Target: universal stress protein from Streptococcus halichoeri, residues numbered sequentially: MTQHYQRIMVAIDGSYESELAVEKAINVALRNQACLLLTHIIDVHAYQNEGGAVSDYVFDRQEQESADVLAYFENQAKLKGLTNIKKIIEIGNPKTLLAKDIPLKEEVDLIMVGATGLNTFERLIIGSTSEYLLRHAKVDMLVVRDKTKTI

Binder: the starting nanobody, also numbered sequentially and serving as the first baseline: QVQLVESGGGVVQTGDSLMLSCTVSGHISRDGALGWFRQTPRKQREFVAAIRWSIGLVIYGNSVKGRFTVSRDNAKNMVYLRMNSLKPEDTAVYFCAVNNGTGLKYRDPEEYDYWGQGTQVTVSS

Modelled complex:
Amino acid sequence: MTQHYQRIMVAIDGSYESELAVEKAINVALRNQACLLLTHIIDVHAYQNEGGAVSDYVFDRQEQESADVLAYFENQAKLKGLTNIKKIIEIGNPKTLLAKDIPLKEEVDLIMVGATGLNTFERLIIGSTSEYLLRHAKVDMLVVRDKTKTI
Amino acid sequence: QVQLVESGGGVVQTGDSLMLSCTVSGHISRDGALGWFRQTPRKQREFVAAIRWSIGLVIYGNSVKGRFTVSRDNAKNMVYLRMNSLKPEDTAVYFCAVNNGTGLKYRDPEEYDYWGQGTQVTVSS
């Protein structure tokens, strides 16, 4: 059986493990001559618990911060010789967007994520978004770990 | 806990350069970031720049982009803000601050848990 990934999505949430996932995704995309989709989801539920309606100004600022970070990783990928890159910022539920909506729309055939995300209890082997993706995504998945963590 | 001490402030003239230092004591999360903010009287703190602690990604505020640069000396646990082409509107108290991992929310001072005492920068015409 021959498997070549053509469209690889990596999910970025600002955690160290998501950064490790990006670095590995660049190398995997290079070896497969694939398109790398640098993806960040602005989670609407994270803002609704802050005691009030979230304005368009807050989302515009979050989109700007996300765009700056994705541009940084795009540049790092280009320095390594990867040119086929797409940046994706979406507002919504990370679980459903990453498991179904974006992979279907973009014809993703590999999803890469960090094992855990921000503010995750360190004893968890896998974060809730990554666990959801393992259960519900219809494409191959690679979970990237920080091998220096103590359990 | 994290303790932060800024240094390098002073009085300079328009067009000059100045370098601020932030000495960091304590443990910063690999998910964390160090930010520079500035404040004038009667105004809220303005975002100047931030650096991710583990990877060195730097994000600049629009008013300083292209004029200021951030660098880090890991051996000395220090972060620097080099300010070039200074203008009178850059006059402010400059603070360094640390958040210990709140994702991509670097521009909001409310997301930072530890703050230095600040150092005054005055740019005369």

Nothing here was tested in the laboratory; the structures, and every effect on binding, are a model's predictions.

Variant 1

Can you tell me whether Leu104Gly, Lys105Leu and Tyr106His, made together in CDR3, improve or worsen binding to the target?

Result: They are predicted to worsen it, by a large margin, so the baseline stays as it was. In the baseline, Leu104 packs against the target's Gly14, His40, Ser66 and Val69, Lys105 rests on Tyr47 and Gln62, and the backbone of Tyr106 hydrogen-bonds to Glu65. The model finds no placement for the variant that it trusts, so its new contacts can't be read. One plausible reason is that glycine, having no side chain, cannot replace leucine's packing, though the three changes are not separated.

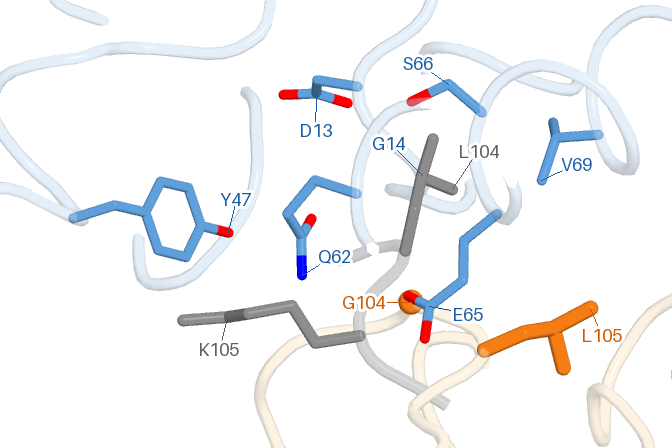
Close-up of Leu104Gly and Lys105Leu, with the old side chains in gray, the new ones in orange and target residues including Gly14, Tyr47, Gln62 and Val69 in blue. Each close-up shows one of several predicted models, with close polar atoms joined by dashes; the text counts only contacts that most of the models share.

Variant 2

Would Asp31Lys in CDR1, Ile55Gln in CDR2 and Leu104Ile in CDR3 be considered an affinity-maturing set of changes?

Result: No, the set is predicted to erode affinity, and heavily; the baseline is kept. Asp31 touches Ser15 and Leu118 of the target and its side chain hydrogen-bonds to the backbone of Tyr16. Ile55 packs on Glu19 and Phe73, and Leu104 fills the site described above. No reliable pose emerges for the variant. Glutamine is polar where isoleucine is greasy, which may cost packing at position 55, but the blame could equally lie with the lysine or with the combination.

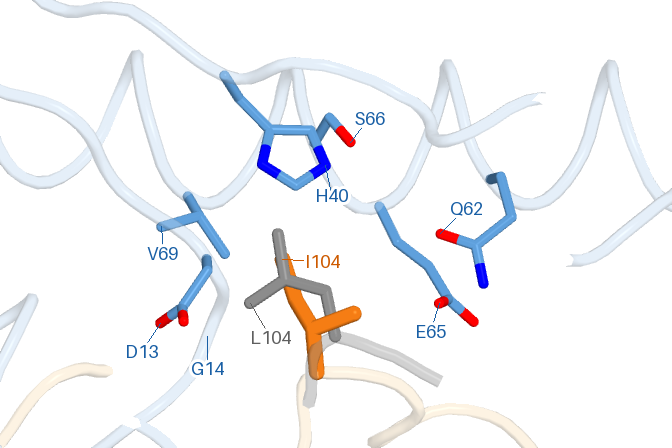
Close-up of Leu104Ile, with target residues including Gly14, His40, Ser66 and Val69.

Variant 3

Can you tell me, please, whether binding to the target gets worse or better with the Arg30Tyr, Ile55Arg and Leu57Ala variant?

Result: Worse, most likely, and by a lot in the model's estimate; the baseline does not move. Arg30, in CDR1, packs on the target's Tyr16, forms a salt bridge with Asp146 and hydrogen-bonds to Thr148. In CDR2, Ile55 covers Glu19 and Phe73, while Leu57 sits on Val69 and Tyr72. The variant's own pose is too uncertain to interpret. Tyrosine carries no positive charge, so the salt bridge to Asp146 would be lost, a likely but unisolated part of the damage.

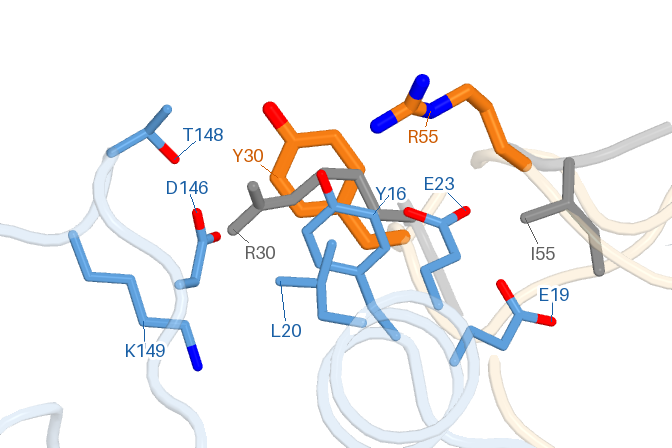
Close-up of Ile55Arg and Arg30Tyr, with target residues including Tyr16, Glu19, Asp146 and Thr148.

Variant 4

Does combining Arg30Trp in CDR1 with Thr102Met and Arg107Trp in CDR3 help or hurt?

Result: It hurts, according to the prediction, and badly; the baseline carries on unchanged. Arg30 has the contacts just described. Thr102 only grazes the target's Leu118, and Arg107 packs on Glu65 and forms a salt bridge with Asp68. Again the model gives no dependable position for the new side chains. Tryptophan is uncharged, so at position 30 it could not keep the salt bridge to Asp146, which may explain some of the loss. What each change contributes remains unknown.

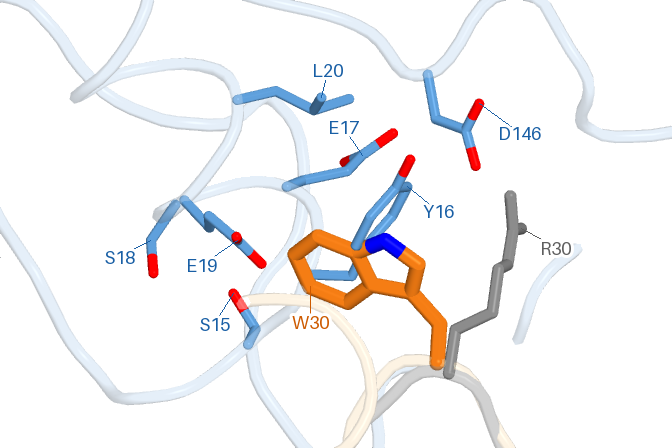
Close-up of Arg30Trp, the variant laid onto the earlier design's pose, with target residues including Tyr16, Glu19 and Asp146.

Variant 5

If Arg30Lys in CDR1 and Tyr106Phe in CDR3 were made, would binding to the target suffer?

Result: No, binding is predicted to improve, and plainly. Both changes enter the baseline. Lys30 retains everything Arg30 had: packing on Tyr16, the salt bridge with Asp146 and the hydrogen bond to Thr148. Phe106 keeps the backbone hydrogen bond to Glu65 and adds packing on Val69, while Ile55 now also reaches Tyr16. Phenylalanine lacks tyrosine's hydroxyl, which probably suits contact with a nonpolar valine, although the pair was tried only together.

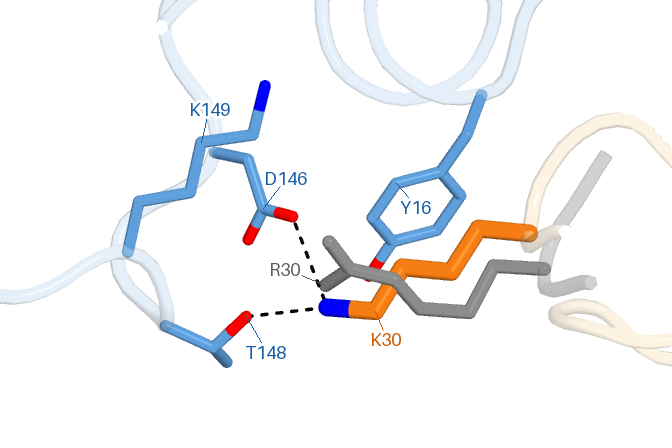
Close-up of Arg30Lys, with the target's Tyr16, Asp146, Thr148 and Lys149.

Variant 6

Can you tell me whether Ile55Val and Leu57Met in CDR2, with Leu104Met in CDR3, improve or worsen binding to the target?

Result: Neither; the prediction is about level, and the baseline is retained. Val55 keeps Glu19 but gives up Tyr16 and Phe73. Met57 still packs on Val69 and Tyr72, and Met104 holds all of leucine's neighbors: Asp13, Gly14, His40, Ser66 and Val69. Methionine is nonpolar and similar in size to leucine, so it seems an acceptable stand-in at both sites, though a small gain and a small loss could be cancelling out.

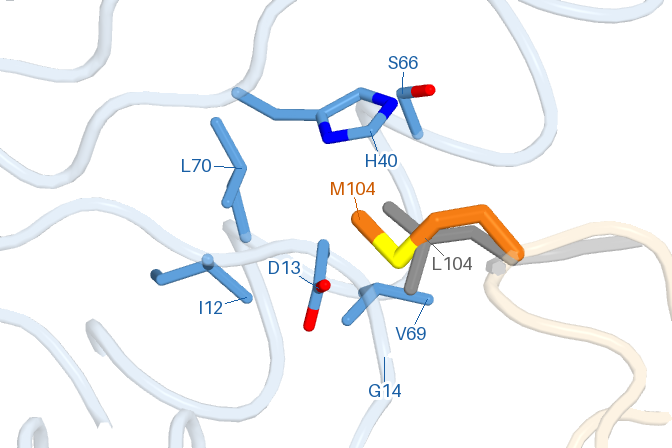
Close-up of Leu104Met, with target residues including Asp13, Gly14, His40 and Val69.

Variant 7

Would Gly103Phe, Leu104Val and Asp108Glu, all in CDR3, be considered affinity-maturing changes?

Result: No, they are predicted to erode affinity severely, and the baseline stands. Gly103 lies lightly against the target's Asp13 and Gly14, Leu104 packs deeply among the residues listed for the last variant, and Asp108 forms a salt bridge with Arg61. The variant has no pose worth reading. Phenylalanine is far bulkier than glycine and may not fit so close to the target, but the other two changes could share the fault.

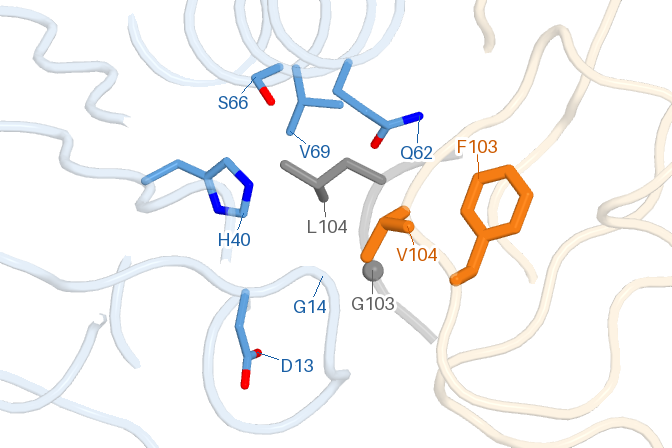
Close-up of Leu104Val and Gly103Phe, the variant laid onto the earlier design's pose, with target residues including Asp13, Gly14, His40 and Val69.

Variant 8

Can you tell me, please, whether binding to the target gets worse or better with the Thr102Ala, Gly103Ser and Arg107Phe variant, again all in CDR3?

Result: Better, most likely, by a plain predicted margin, and all three changes join the baseline. Arg107 gives up its salt bridge with Asp68, but Phe107 packs on Val58, Arg61, Gln62 and Glu65 and gains a backbone hydrogen bond to Glu65. Ala102 settles on Ser15; Ser103 makes no lasting contact. Elsewhere, Ser54 gains a hydrogen bond to Glu19, while Leu104 loses Val69 and Lys105 loses Gln62. Phenylalanine's broad aromatic surface probably repays the lost charge, though no single change is isolated.

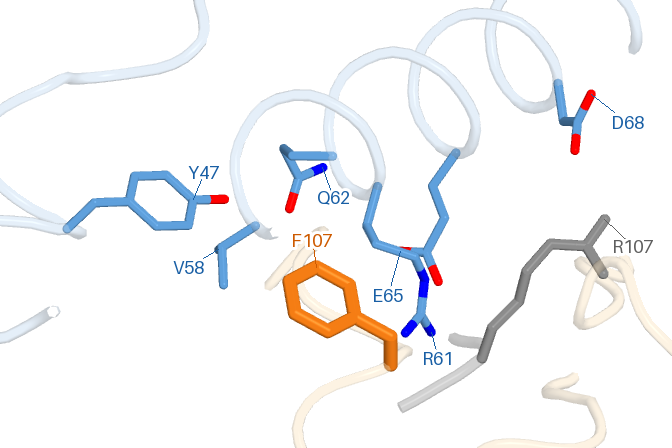
Close-up of Arg107Phe, with target residues including Val58, Arg61, Gln62, Glu65 and Asp68.

Variant 9

Does Lys30Arg in CDR1, together with Ile55Tyr and Leu57Phe in CDR2, help or hurt?

Result: It hurts, and the predicted loss is large, so the baseline keeps Lys30, Ile55 and Leu57. The contacts don't show why. Arg30 repeats lysine's interactions exactly, and Phe57 still packs on Val69 and Tyr72. Tyr55 lets go of Tyr72 but stays on Glu19 and Phe73, and its side chain adds hydrogen bonds to the backbone of Glu19 and to Glu23. Lys105 even picks up a salt bridge with Glu50. A longer list of contacts is no guarantee of a better prediction.

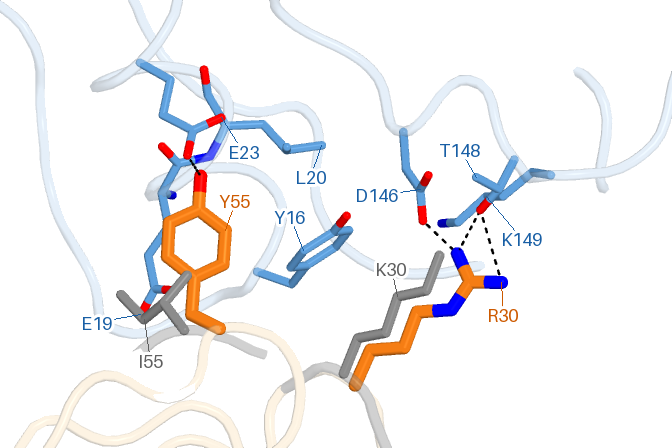
Close-up of Ile55Tyr and Lys30Arg, with target residues including Tyr16, Glu19, Glu23 and Asp146.

Variant 10

If Ser54Ala and Val58Pro in CDR2 and Glu111Lys in CDR3 were made, would binding to the target suffer?

Result: No, the model expects binding to improve, again plainly, and the three changes are carried forward. Ala54 drops serine's hydrogen bond to Glu19 but still packs on Tyr16. Pro58 packs on Tyr72, where Val58 had no steady contact. Position 111 touches nothing on the target before or after. Leu57 gains Phe73 as Ile55 loses Tyr72. Proline's nonpolar ring against an aromatic residue is a reasonable source of the gain, but the variant doesn't prove it.

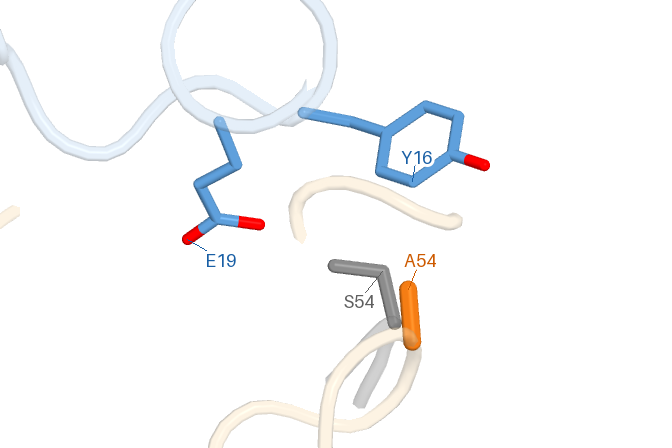
Close-up of Ser54Ala, with the target's Tyr16 and Glu19.

Variant 11

Can you tell me whether Leu104Ser and Lys105Leu, neighbors in CDR3, improve or worsen binding to the target?

Result: They worsen it, the model predicts, and by a wide margin; the baseline is unaltered. Leu104 now packs on Asp13, Gly14 and His40, with a backbone hydrogen bond to Gln62, and Lys105 packs on Tyr47. The variant's placement is not trustworthy enough to compare. Serine is small and polar, so it probably cannot supply leucine's packing, though Lys105Leu may contribute as well.

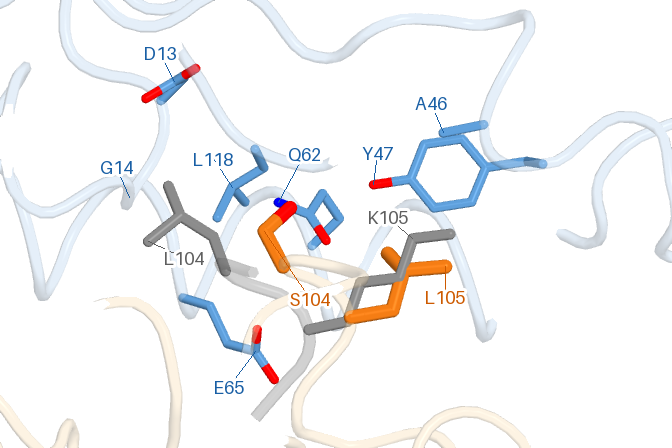
Close-up of Leu104Ser and Lys105Leu, with target residues including Asp13, Gly14, Tyr47 and Gln62.

Variant 12

Would Asp31Tyr in CDR1 with Arg52Ser in CDR2 be considered an affinity-maturing pair?

Result: No, it is predicted to erode affinity strongly, and both original residues remain in the baseline. Asp31's side chain hydrogen-bonds to the backbone of the target's Tyr16, and Arg52 now forms a salt bridge with Glu19. The model offers no firm pose for the replacements. Serine has no charge to pair with Glu19, a likely cost, but the effect of the tyrosine cannot be told apart from it.

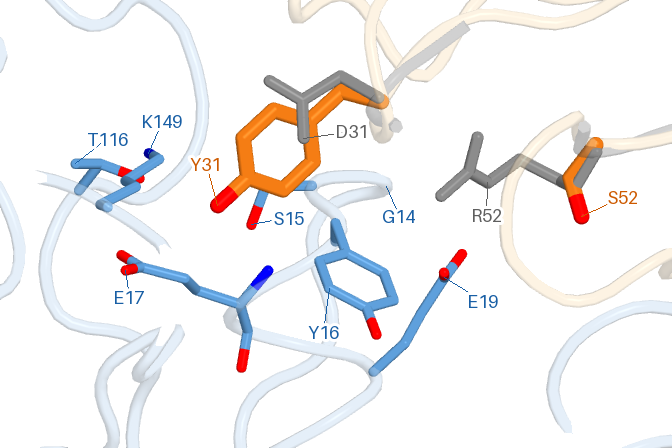
Close-up of Asp31Tyr and Arg52Ser, the variant laid onto the earlier design's pose, with target residues including Gly14, Tyr16 and Glu19.

Variant 13

Can you tell me, please, whether binding to the target gets worse or better with Leu57Pro and Pro58Lys in CDR2 and Phe107Asn in CDR3?

Result: Worse, most likely, with a large predicted drop; the baseline holds. Pro57 still reaches Val69, Tyr72 and Phe73, but Lys58 merely brushes Tyr72. Asn107 hydrogen-bonds to Glu65 and packs there, yet loses Val58, Arg61, Gln62 and the backbone hydrogen bond. Leu104 also loses its backbone bond to Gln62. Asparagine is smaller and more polar than phenylalanine, which fits the shrunken contact, although all three changes came at once.

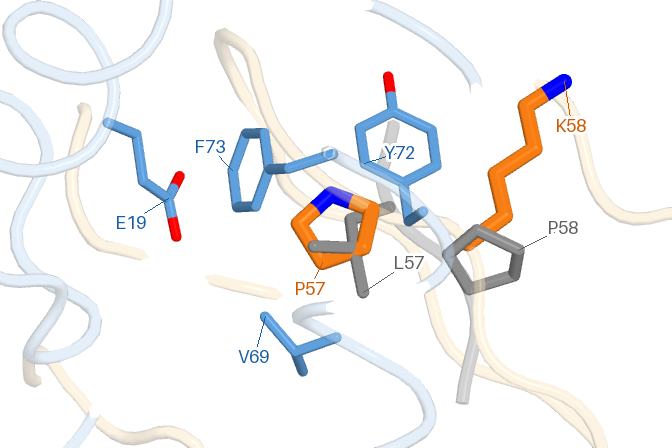
Close-up of Leu57Pro and Pro58Lys, with the target's Glu19, Val69, Tyr72 and Phe73.

Variant 14

Does Arg52Gly in CDR2, paired with Leu104Ile in CDR3, help or hurt?

Result: It hurts, with a large loss predicted, and the baseline is kept. Gly52 has no steady contact, so the salt bridge with Glu19 is gone. Ile104 retains leucine's contacts and adds Glu65 and Val69, but Ile55 and Leu57 both lose Phe73. The missing positive charge at position 52 is the likelier cause, since Ile104 looks well placed; still, the pair leaves room for doubt.

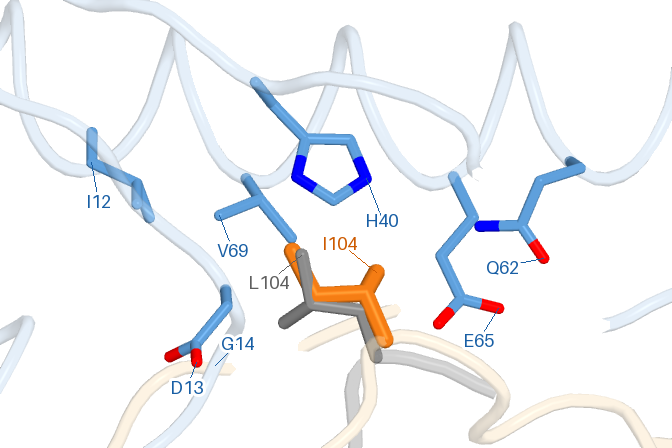
Close-up of Leu104Ile, with target residues including Asp13, Gly14, His40, Glu65 and Val69.

Variant 15

If Leu57His in CDR2 and Ser103Gly in CDR3 were made, would binding to the target suffer?

Result: Yes, binding is predicted to suffer greatly, and the baseline does not change. His57 keeps only Tyr72, losing Val69 and Phe73. Gly103, like Ser103, makes only light contact. Nearby, Ile55 loses Phe73, Pro58 loses Tyr72 and Ile59 loses Glu65, while new contacts to Asn119 and Glu50 don't make up for it. Histidine is more polar than leucine and probably suits this nonpolar patch poorly, though the glycine's share is unknown.

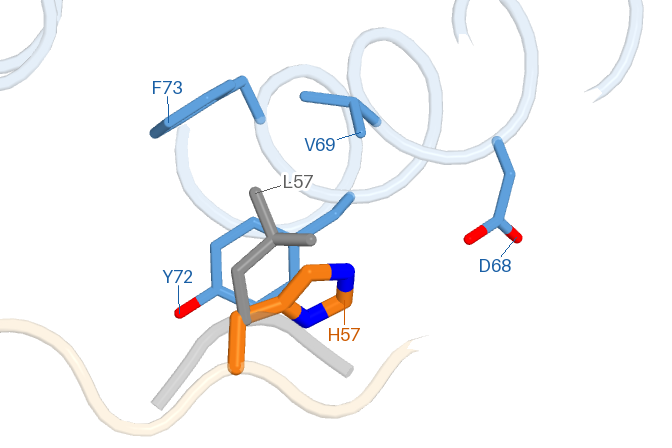
Close-up of Leu57His, with the target's Asp68, Val69, Tyr72 and Phe73.

Variant 16

Can you tell me whether Asp31Ala in CDR1, with Phe106Met and Phe107Tyr in CDR3, improves or worsens binding to the target?

Result: It worsens it, in the model's view, and by a large amount, so the baseline stands. Ala31 barely meets Tyr16 and loses the hydrogen bond to its backbone. Met106 keeps phenylalanine's contacts with Glu65. Tyr107 gains a hydrogen bond to Gln62 but loses Val58 and its own backbone bond to Glu65. Alanine's side chain cannot hydrogen-bond, so position 31 is one likely weak point, not separated from position 107.

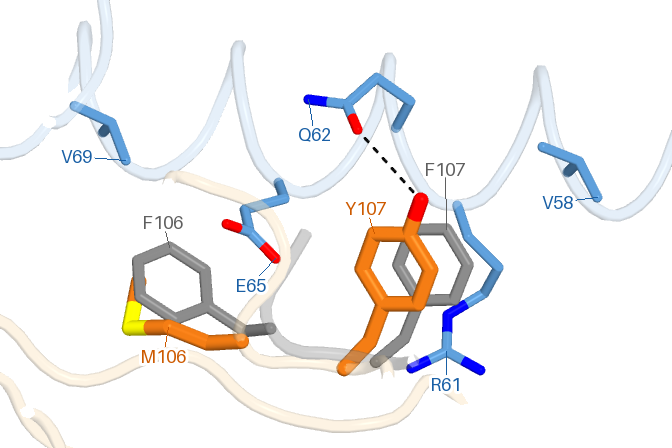
Close-up of Phe107Tyr and Phe106Met, with the target's Val58, Arg61, Gln62, Glu65 and Val69.

The final design

The best design is the baseline left by variant 10, predicted to bind far better than the start. It carries Arg30Lys, Ser54Ala, Val58Pro, Thr102Ala, Gly103Ser, Tyr106Phe, Arg107Phe and Glu111Lys: QVQLVESGGGVVQTGDSLMLSCTVSGHISKDGALGWFRQTPRKQREFVAAIRWAIGLPIYGNSVKGRFTVSRDNAKNMVYLRMNSLKPEDTAVYFCAVNNGASLKFFDPEKYDYWGQGTQVTVSS

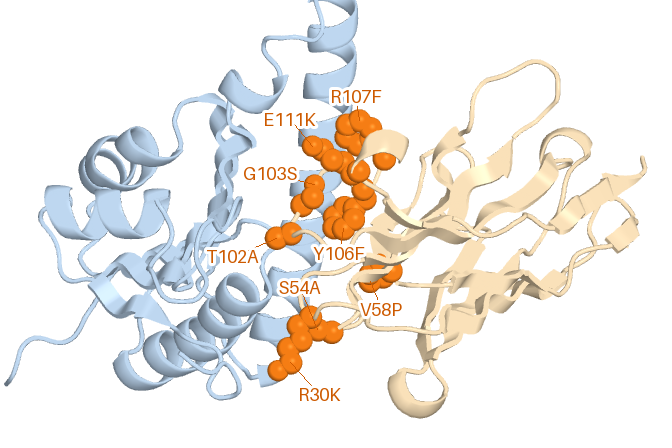
The whole final complex, with the target in pale blue, the binder in pale orange and the side chains that differ from the start as orange spheres.

What this target wants from a binder

The predictions favor a nonpolar center framed by charged and hydrogen-bonding contacts. Position 104 wants a medium-sized nonpolar side chain facing Asp13, Gly14 and His40: leucine serves, methionine looks tolerable, and glycine and serine appear only in large losses. Position 57 wants the same against Val69, Tyr72 and Phe73, with histidine a poor prospect. Isoleucine at 55 is the safest choice seen, and proline at 58 adds contact with Tyr72.

At position 107, phenylalanine is favored over arginine, spreading across Val58, Arg61, Gln62 and Glu65; asparagine covers less. Phenylalanine at 106 appears in a predicted gain.

Around this center, position 30 wants a positive charge for Asp146, and lysine or arginine can make the contact. Position 52 wants arginine for Glu19, and position 31 wants aspartate for the backbone of Tyr16. Every variant that removed one of these was predicted to be far worse, though always alongside other changes. So the advice is to avoid stripping those charges, putting small or polar residues at 104, or trusting added contacts alone.